The target was a glutaredoxin domain-containing protein from Bacillaceae.

Target sequence: MGKRNVIVYTSNDCTHCARVLEKLSDWNVEYEEKNISENREYFKELQSKKIYGTPATFIDGEKILGFQERKLKQALKIRSDETFFVDTDSMNFS

Starting minibinder sequence: SNPIREIARLHVMTLVEAPAEEIAPIIAKNFLEMLTDDDEEKVKKRLKPGDTKKFINELKKVGKTAKSKKEKRKRFMKAFSDFGKIVMKIINN

Co-folded model of the target and the binder:
Amino acid sequence: MGKRNVIVYTSNDCTHCARVLEKLSDWNVEYEEKNISENREYFKELQSKKIYGTPATFIDGEKILGFQERKLKQALKIRSDETFFVDTDSMNFS
Amino acid sequence: SNPIREIARLHVMTLVEAPAEEIAPIIAKNFLEMLTDDDEEKVKKRLKPGDTKKFINELKKVGKTAKSKKEKRKRFMKAFSDFGKIVMKIINN
């Protein structure tokens, strides 16, 4: 927990990028943002992976293109709706 | 707003600045993946390969024949809209 390597490639004027970052923040997931509009080397990194659009999210090396909430949750191993009922405060152990 | 146009916009921006003939197949794959999300298997079973091929060929044609970045943006966006509508019909039915 908290050791995930999460990288999000973004660009300016990207509505779906904002949605991905918002969800990661809502889930308290640490991430590194690489904005291709601010640094061309980030764009070159994406191109080397044959990706030509944003957002592109990498979770421990696994690629998720676009805003795909279900896939993001699955890759991050976040329990979706059950979190509201079992919250971390009711924890058996932490 | 229109999910086809929102997802397409970033791909169009890339195509305007890049050699469309070289990257069109990859762009089509990226766009399809981003548009279909959780409906990937449904689209995979029902989307005709010919529709994807026509989309790719149109992107290449625009890259070869458009005379300005403005014309590229307009014609690329139309190509994405036409293909995206086919995909969305599959997803919604």

All structures and outcomes were computed rather than determined by experiment.

The first mutant changed binder leucine 10 to valine and aspartate 37 to tyrosine. Incorporating both was predicted to boost affinity. In helix 1, Leu10 had rested against target Cys14 and Thr54, whereas the shorter valine met Phe43 and Gly53. In the loop after helix 2, Tyr37 lay against target Phe67 and Gln68, which the aspartate had only grazed. Binder Glu6 and His11 also gained hydrogen bonds to target Thr15 and Tyr52, respectively. Neither substitution could be credited alone, and both passed into the current lead.

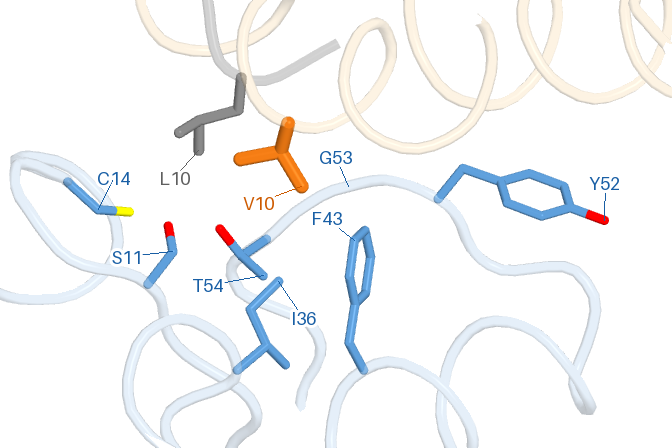
Leucine 10 to valine, with the old side chain in gray, the new in orange, and target residues including Cys14, Phe43, Gly53 and Thr54 in blue. Throughout, dashed lines are the polar contacts of just the one model drawn; the text counts only contacts that most of the models share.

Applied to the current lead, arginine 9 to aspartate with glutamate 33 to phenylalanine was predicted to be highly detrimental to binding. Binder Arg9 in helix 1 had brushed target Asp13, and Glu33 in helix 2 had leaned on target Leu65. The mutant could not be placed reliably, so repulsion between the two aspartates remained only a possible cause.

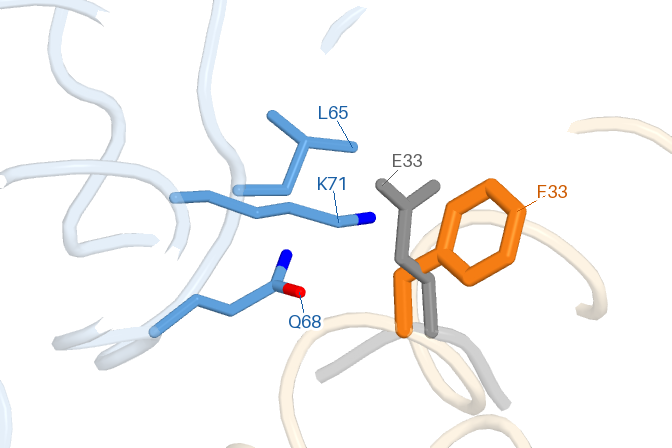
Glutamate 33 to phenylalanine, with target Leu65, Gln68 and Lys71.

Changing glutamate 6 to glutamine and isoleucine 23 to glutamate was expected to weaken the complex greatly. Binder Glu6 had hydrogen bonded to the backbone and side chain of target Thr15, while Ile23 in helix 2 had touched target Tyr52. No dependable model emerged. Weaker hydrogen bonding or a charge beside the aromatic ring could have been responsible.

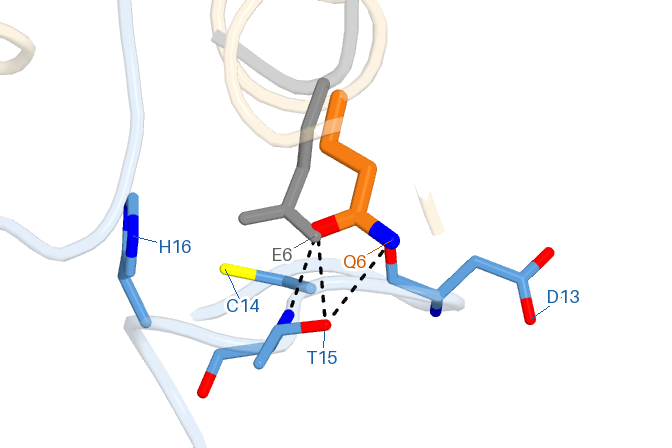
Glutamate 6 to glutamine, with target Asp13, Cys14, Thr15 and His16.

After substitution of asparagine 30 to glutamine in helix 2, the predicted affinity was higher. Asparagine had hydrogen bonded to the backbone of target Tyr52. Glutamine kept that bond, added another to the backbone of target Lys50, and contacted Ile51 and Leu65, probably because its extra methylene gave the amide more reach. Binder His11 gained a further bond to target Tyr52, although Val10 and Ile26 each gave up some packing. Gln30 was carried forward.

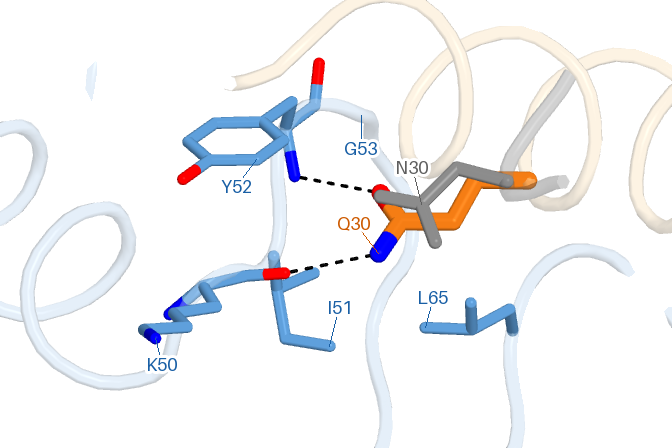
Asparagine 30 to glutamine, with target Lys50, Ile51, Tyr52 and Leu65.

For histidine 11 to phenylalanine with glutamine 30 to methionine, the computed verdict was strongly detrimental. Both new side chains still met the target, Phe11 at Tyr52 and Gly53, and Met30 at Ile51, Tyr52 and Leu65. However, the hydrogen bonds from these positions to the backbone of target Lys50 and Tyr52 disappeared, suggesting that nonpolar contact could not replace them.

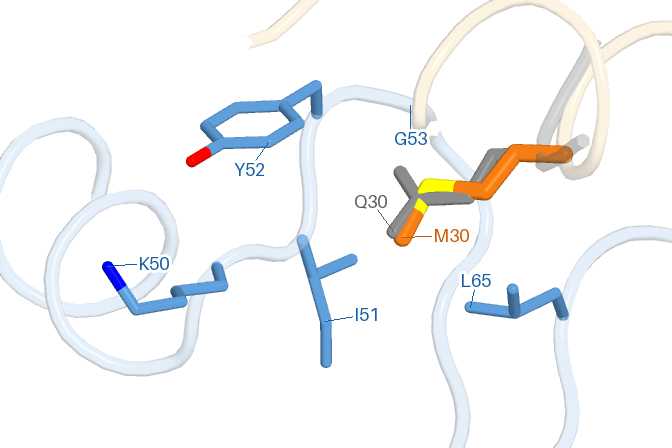
Glutamine 30 to methionine, with target Lys50, Ile51, Tyr52 and Leu65.

Incorporating methionine 13 to phenylalanine in helix 1 was predicted to reduce affinity. Methionine had lain against target Phe43, but the rigid ring found no lasting partner, perhaps because it fitted the space poorly. Binder Glu6 also lost contact with target Cys14, and the main-chain bond between binder His11 and target Tyr52 was absent.

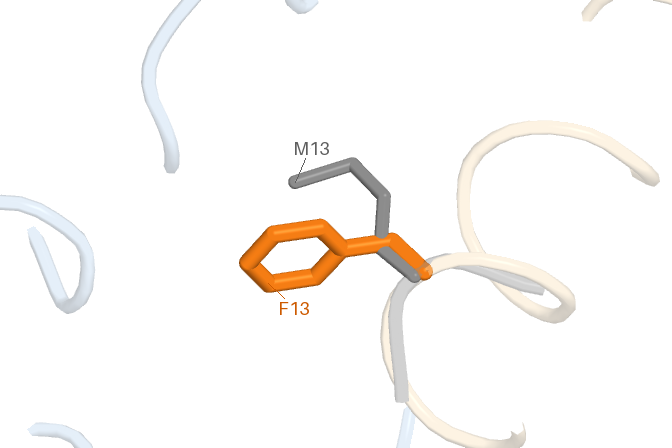
Methionine 13 to phenylalanine, with the old binder laid onto the new pose and no target residue near enough to be drawn.

The combination of glutamine 30 to phenylalanine and tyrosine 37 to serine was predicted to be very harmful to binding. It removed both the amide that bonded to the backbone of target Lys50 and Tyr52 and the ring that touched target Phe67. The resulting pose was too uncertain to interpret, and the two effects could not be separated.

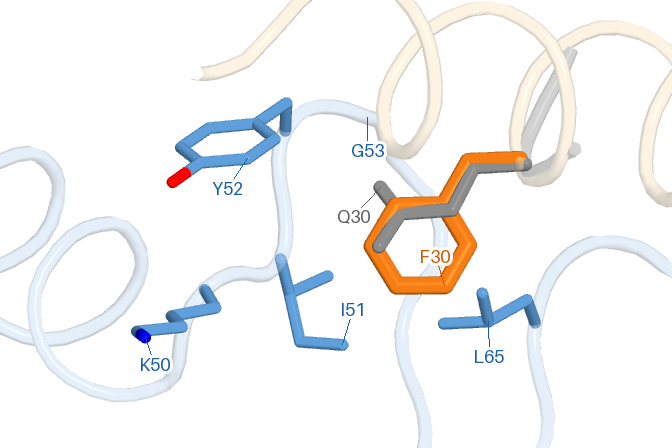
Glutamine 30 to phenylalanine, laid onto the earlier design's pose, with target Lys50, Ile51, Tyr52 and Leu65.

Isoleucine 27 to methionine, in helix 2, was expected to leave the strength of the complex about the same. Either side chain contacted target Tyr52, which suggested some tolerance of hydrophobic shape there. Binder Met34 lost its contact with target Thr54 at no evident cost. The current lead retained isoleucine.

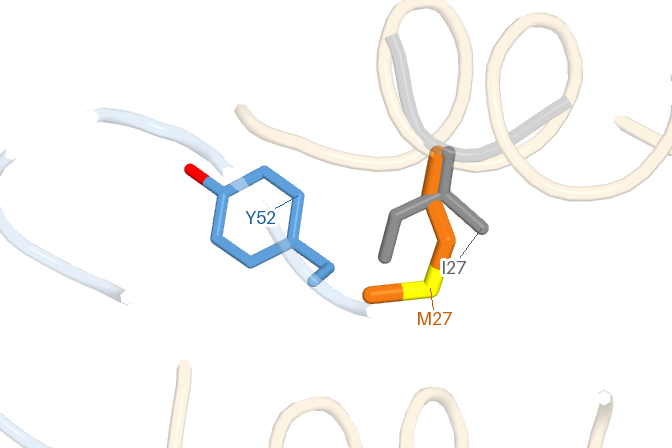
Isoleucine 27 to methionine, with target Tyr52.

After valine 10 to arginine and methionine 13 to tyrosine, the modelled affinity was much lower. Valine had nestled against target Ile36, Gly53 and Thr54, whereas arginine met Cys14 and Thr54 and bonded to the Asp13 backbone. Binder Tyr13, like phenylalanine before it, failed to hold target Phe43. Hydrogen bonds from binder Glu6 to target Thr15 and from binder His11 to target Tyr52 were partly lost, so the combined bulk may have unseated helix 1.

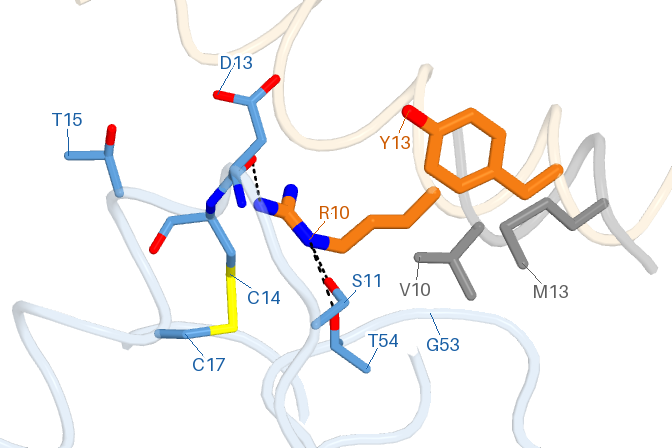
Valine 10 to arginine and methionine 13 to tyrosine, with target Asp13, Cys14, Gly53 and Thr54.

The valine 10 to alanine mutant was computed to be detrimental. Alanine still touched target Gly53 and Thr54 but no longer reached Ile36, which binder Met13 contacted instead, and binder Glu6 lost its contact with target Cys14. A lone methyl group apparently filled this site less well than branched valine.

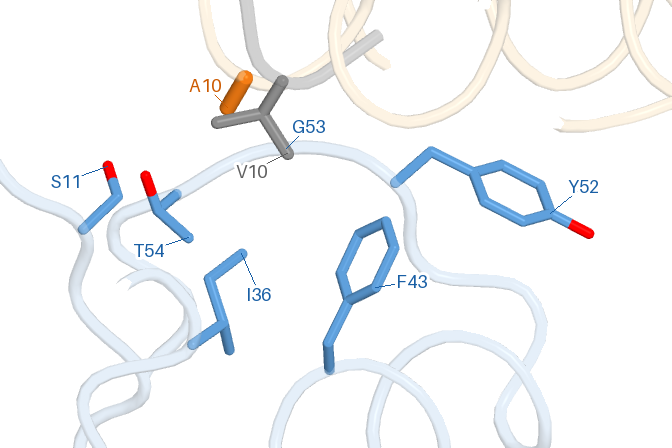
Valine 10 to alanine, with target Ile36, Phe43, Gly53 and Thr54.

Introducing glutamine 30 to leucine was predicted to reduce affinity sharply, and no credible bound arrangement was obtained. A leucine side chain cannot reproduce the hydrogen bonds to the backbone of target Lys50 and Tyr52. Because this substitution stood alone, it supported the importance of the amide more directly than the double mutants had.

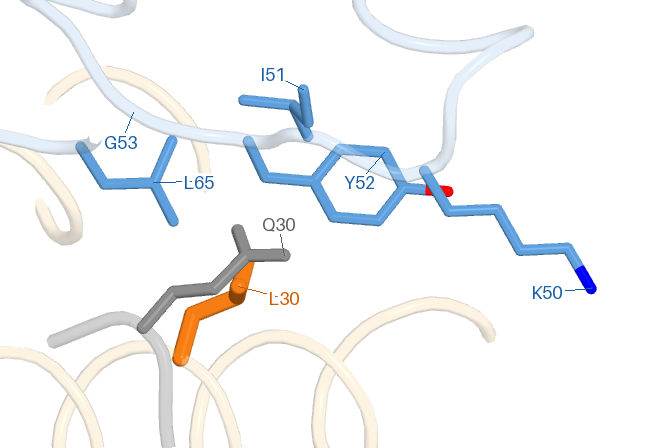
Glutamine 30 to leucine, with target Lys50, Ile51, Tyr52 and Leu65.

Applied to the binder loop, tyrosine 37 to glycine was predicted to be highly beneficial for binding. Tyrosine had rested on target Phe67, while glycine only skimmed Phe67 and Gln68. Its binder neighbour Asp38, however, now contacted target Gln68 and hydrogen bonded to the backbone of Glu69. Binder Val10 regained target Phe43, although Glu6 parted from target Cys14. Glycine's small size and backbone freedom plausibly let the loop settle more favorably. Gly37 replaced tyrosine in the current lead.

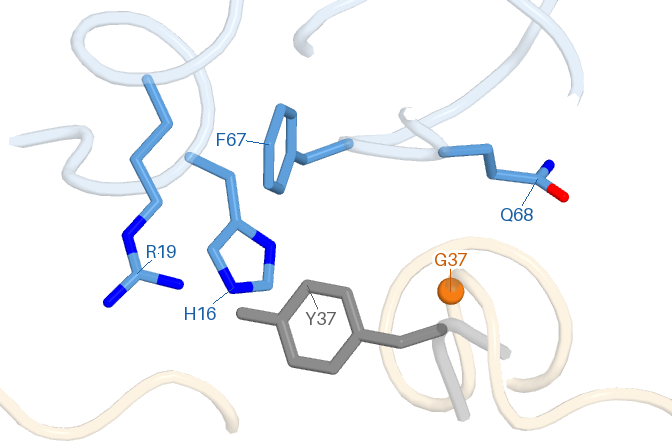
Tyrosine 37 to glycine, with target His16, Arg19, Phe67 and Gln68.

Glutamine 30 to tyrosine was expected to weaken the complex severely. The ring reached target Ile51, Lys63 and Leu65 but made neither of glutamine's bonds to the backbone of Lys50 and Tyr52. Binder His11 also lost a bond to target Tyr52. Broader contact again seemed a poor exchange for a well-placed amide.

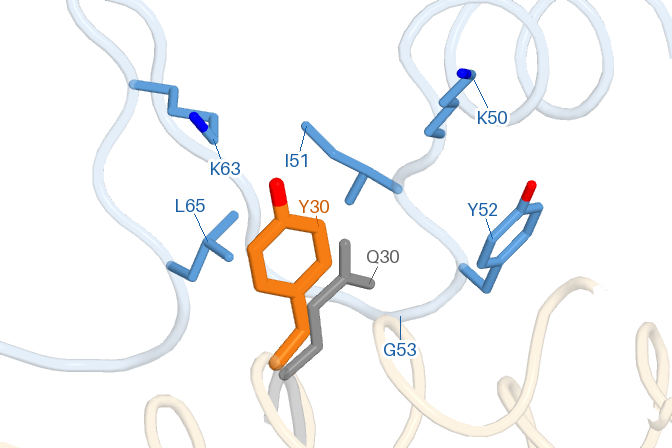
Glutamine 30 to tyrosine, with target Lys50, Ile51, Tyr52, Lys63 and Leu65.

After isoleucine 26 to leucine and methionine 34 to valine, both in helix 2, the predicted affinity was lower. Leu26 preserved the contact with target Tyr52. Met34 had spanned target Gly53, Thr54, Leu65 and Gly66, but valine reached only the latter pair. Binder Val10 lost target Phe43, and binder His11 and Glu33 lost hydrogen bonds to target Tyr52 and Gln68, respectively. Shortening residue 34 was the likelier cause, though it was not tested alone.

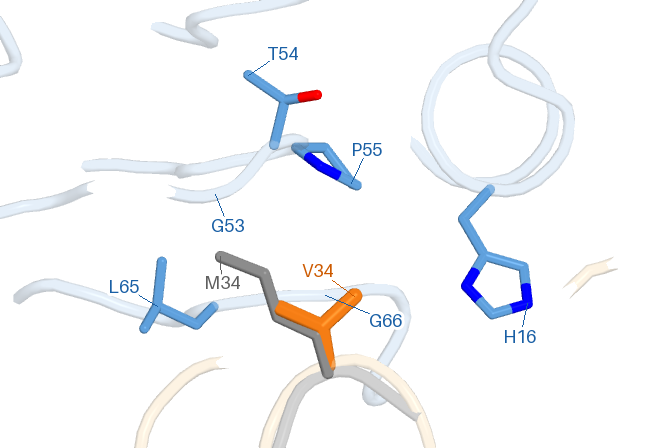
Methionine 34 to valine, with target Gly53, Thr54, Leu65 and Gly66.

For arginine 9 to valine with methionine 13 to valine, the computed effect was inconsequential, and neither was kept. Val9 gave up arginine's hydrogen bond to the backbone of target Asp13, a residue that binder Glu6 now touched. Val13 maintained the contact with target Phe43, suggesting that a smaller aliphatic residue could serve where aromatic ones had not.

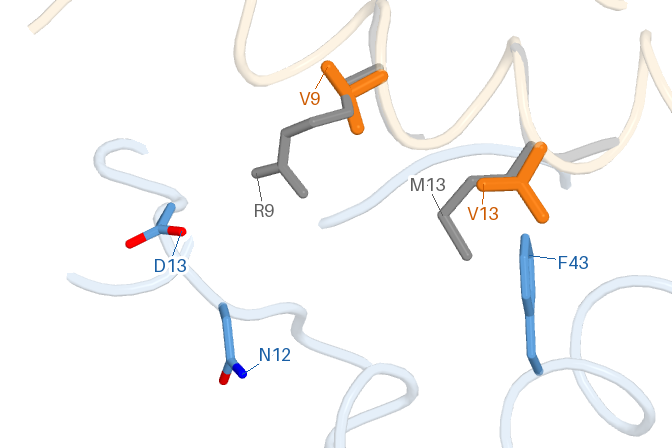
Methionine 13 to valine and arginine 9 to valine, with target Asn12, Asp13 and Phe43.

Incorporating isoleucine 23 to methionine was predicted to leave affinity essentially unaltered, and isoleucine stayed. Both side chains lay against target Tyr52, and binder Glu6 gained contact with target Asp13. The main-chain bond between binder His11 and target Tyr52 disappeared here too, so its loss alone probably did not explain the earlier declines.

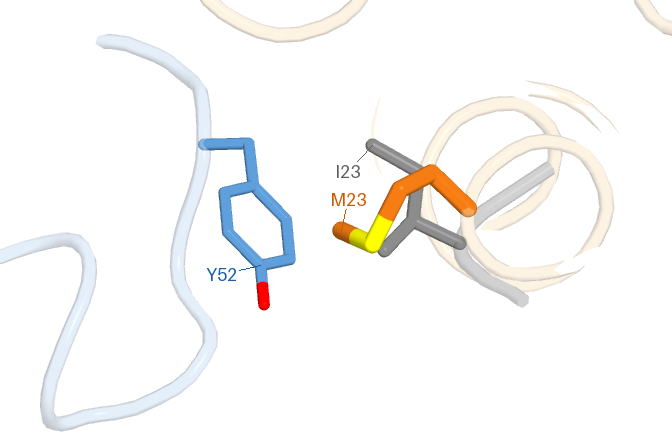
Isoleucine 23 to methionine, with target Tyr52.

Applied alone, arginine 9 to histidine was predicted to be roughly neutral for binding and was not adopted. Histidine made no persistent contact with the target, which again implied that arginine's bond to the backbone of target Asp13 contributed little.

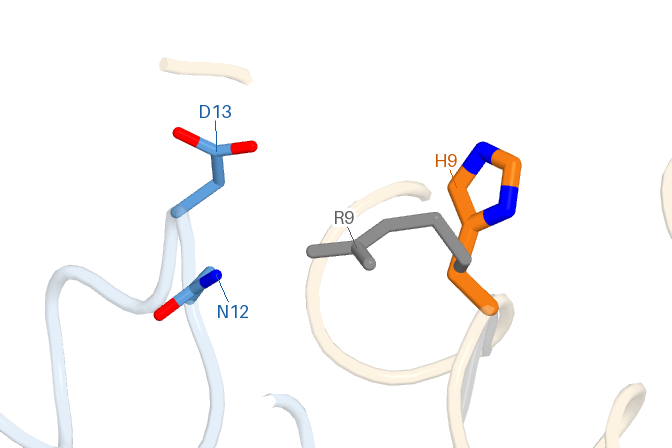
Arginine 9 to histidine, with target Asn12 and Asp13.

The best design overall differed from the start by leucine 10 to valine, asparagine 30 to glutamine and aspartate 37 to glycine, the last by way of tyrosine. It was predicted to bind far better than the starting minibinder, through a confidently modelled interface.

Final sequence: SNPIREIARVHVMTLVEAPAEEIAPIIAKQFLEMLTGDDEEKVKKRLKPGDTKKFINELKKVGKTAKSKKEKRKRFMKAFSDFGKIVMKIINN

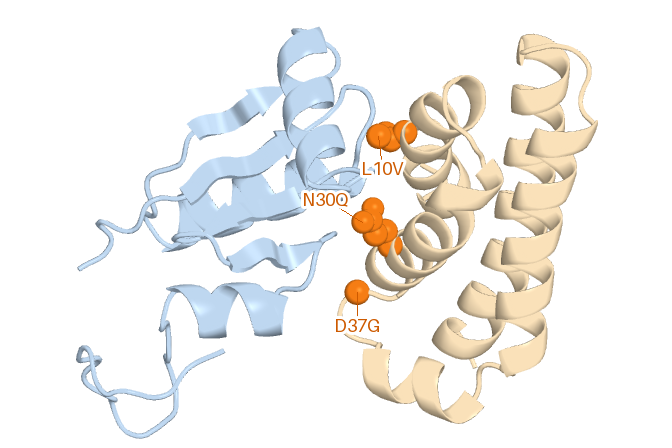
The final complex, with the target in pale blue, the binder in pale orange, and side chains that differ from the start as orange spheres.

Taken together, the predictions favored a binder that hydrogen bonded to the target backbone at Lys50 and Tyr52 while surrounding the Tyr52 side chain. The clearest preference was for glutamine at binder position 30, where asparagine did less well and every nonpolar or aromatic replacement, alone or paired, fared far worse. Binder His11 shared the backbone bonding, and Thr14, Ile23, Ile26 and Ile27 supplied packing, with methionine tolerated at 23 or 27. Near target Phe43 and Gly53, the models preferred valine at binder position 10 and an aliphatic residue at 13. Glycine was favored at 37, apparently helping binder Asp38 engage the target around Gln68 and Glu69.

Binder Glu6, bonded to target Thr15, the long Met34, and Glu33, which like the unvaried Glu40 formed a salt bridge with target Lys71, also seemed worth keeping, although they were changed only in double mutants. Position 9 accepted histidine or valine. The predictions argued against losing the amide at 30, an aromatic ring at 13 or alanine at 10 and, less certainly, against arginine at 10 or acidic residues at 9 and 23.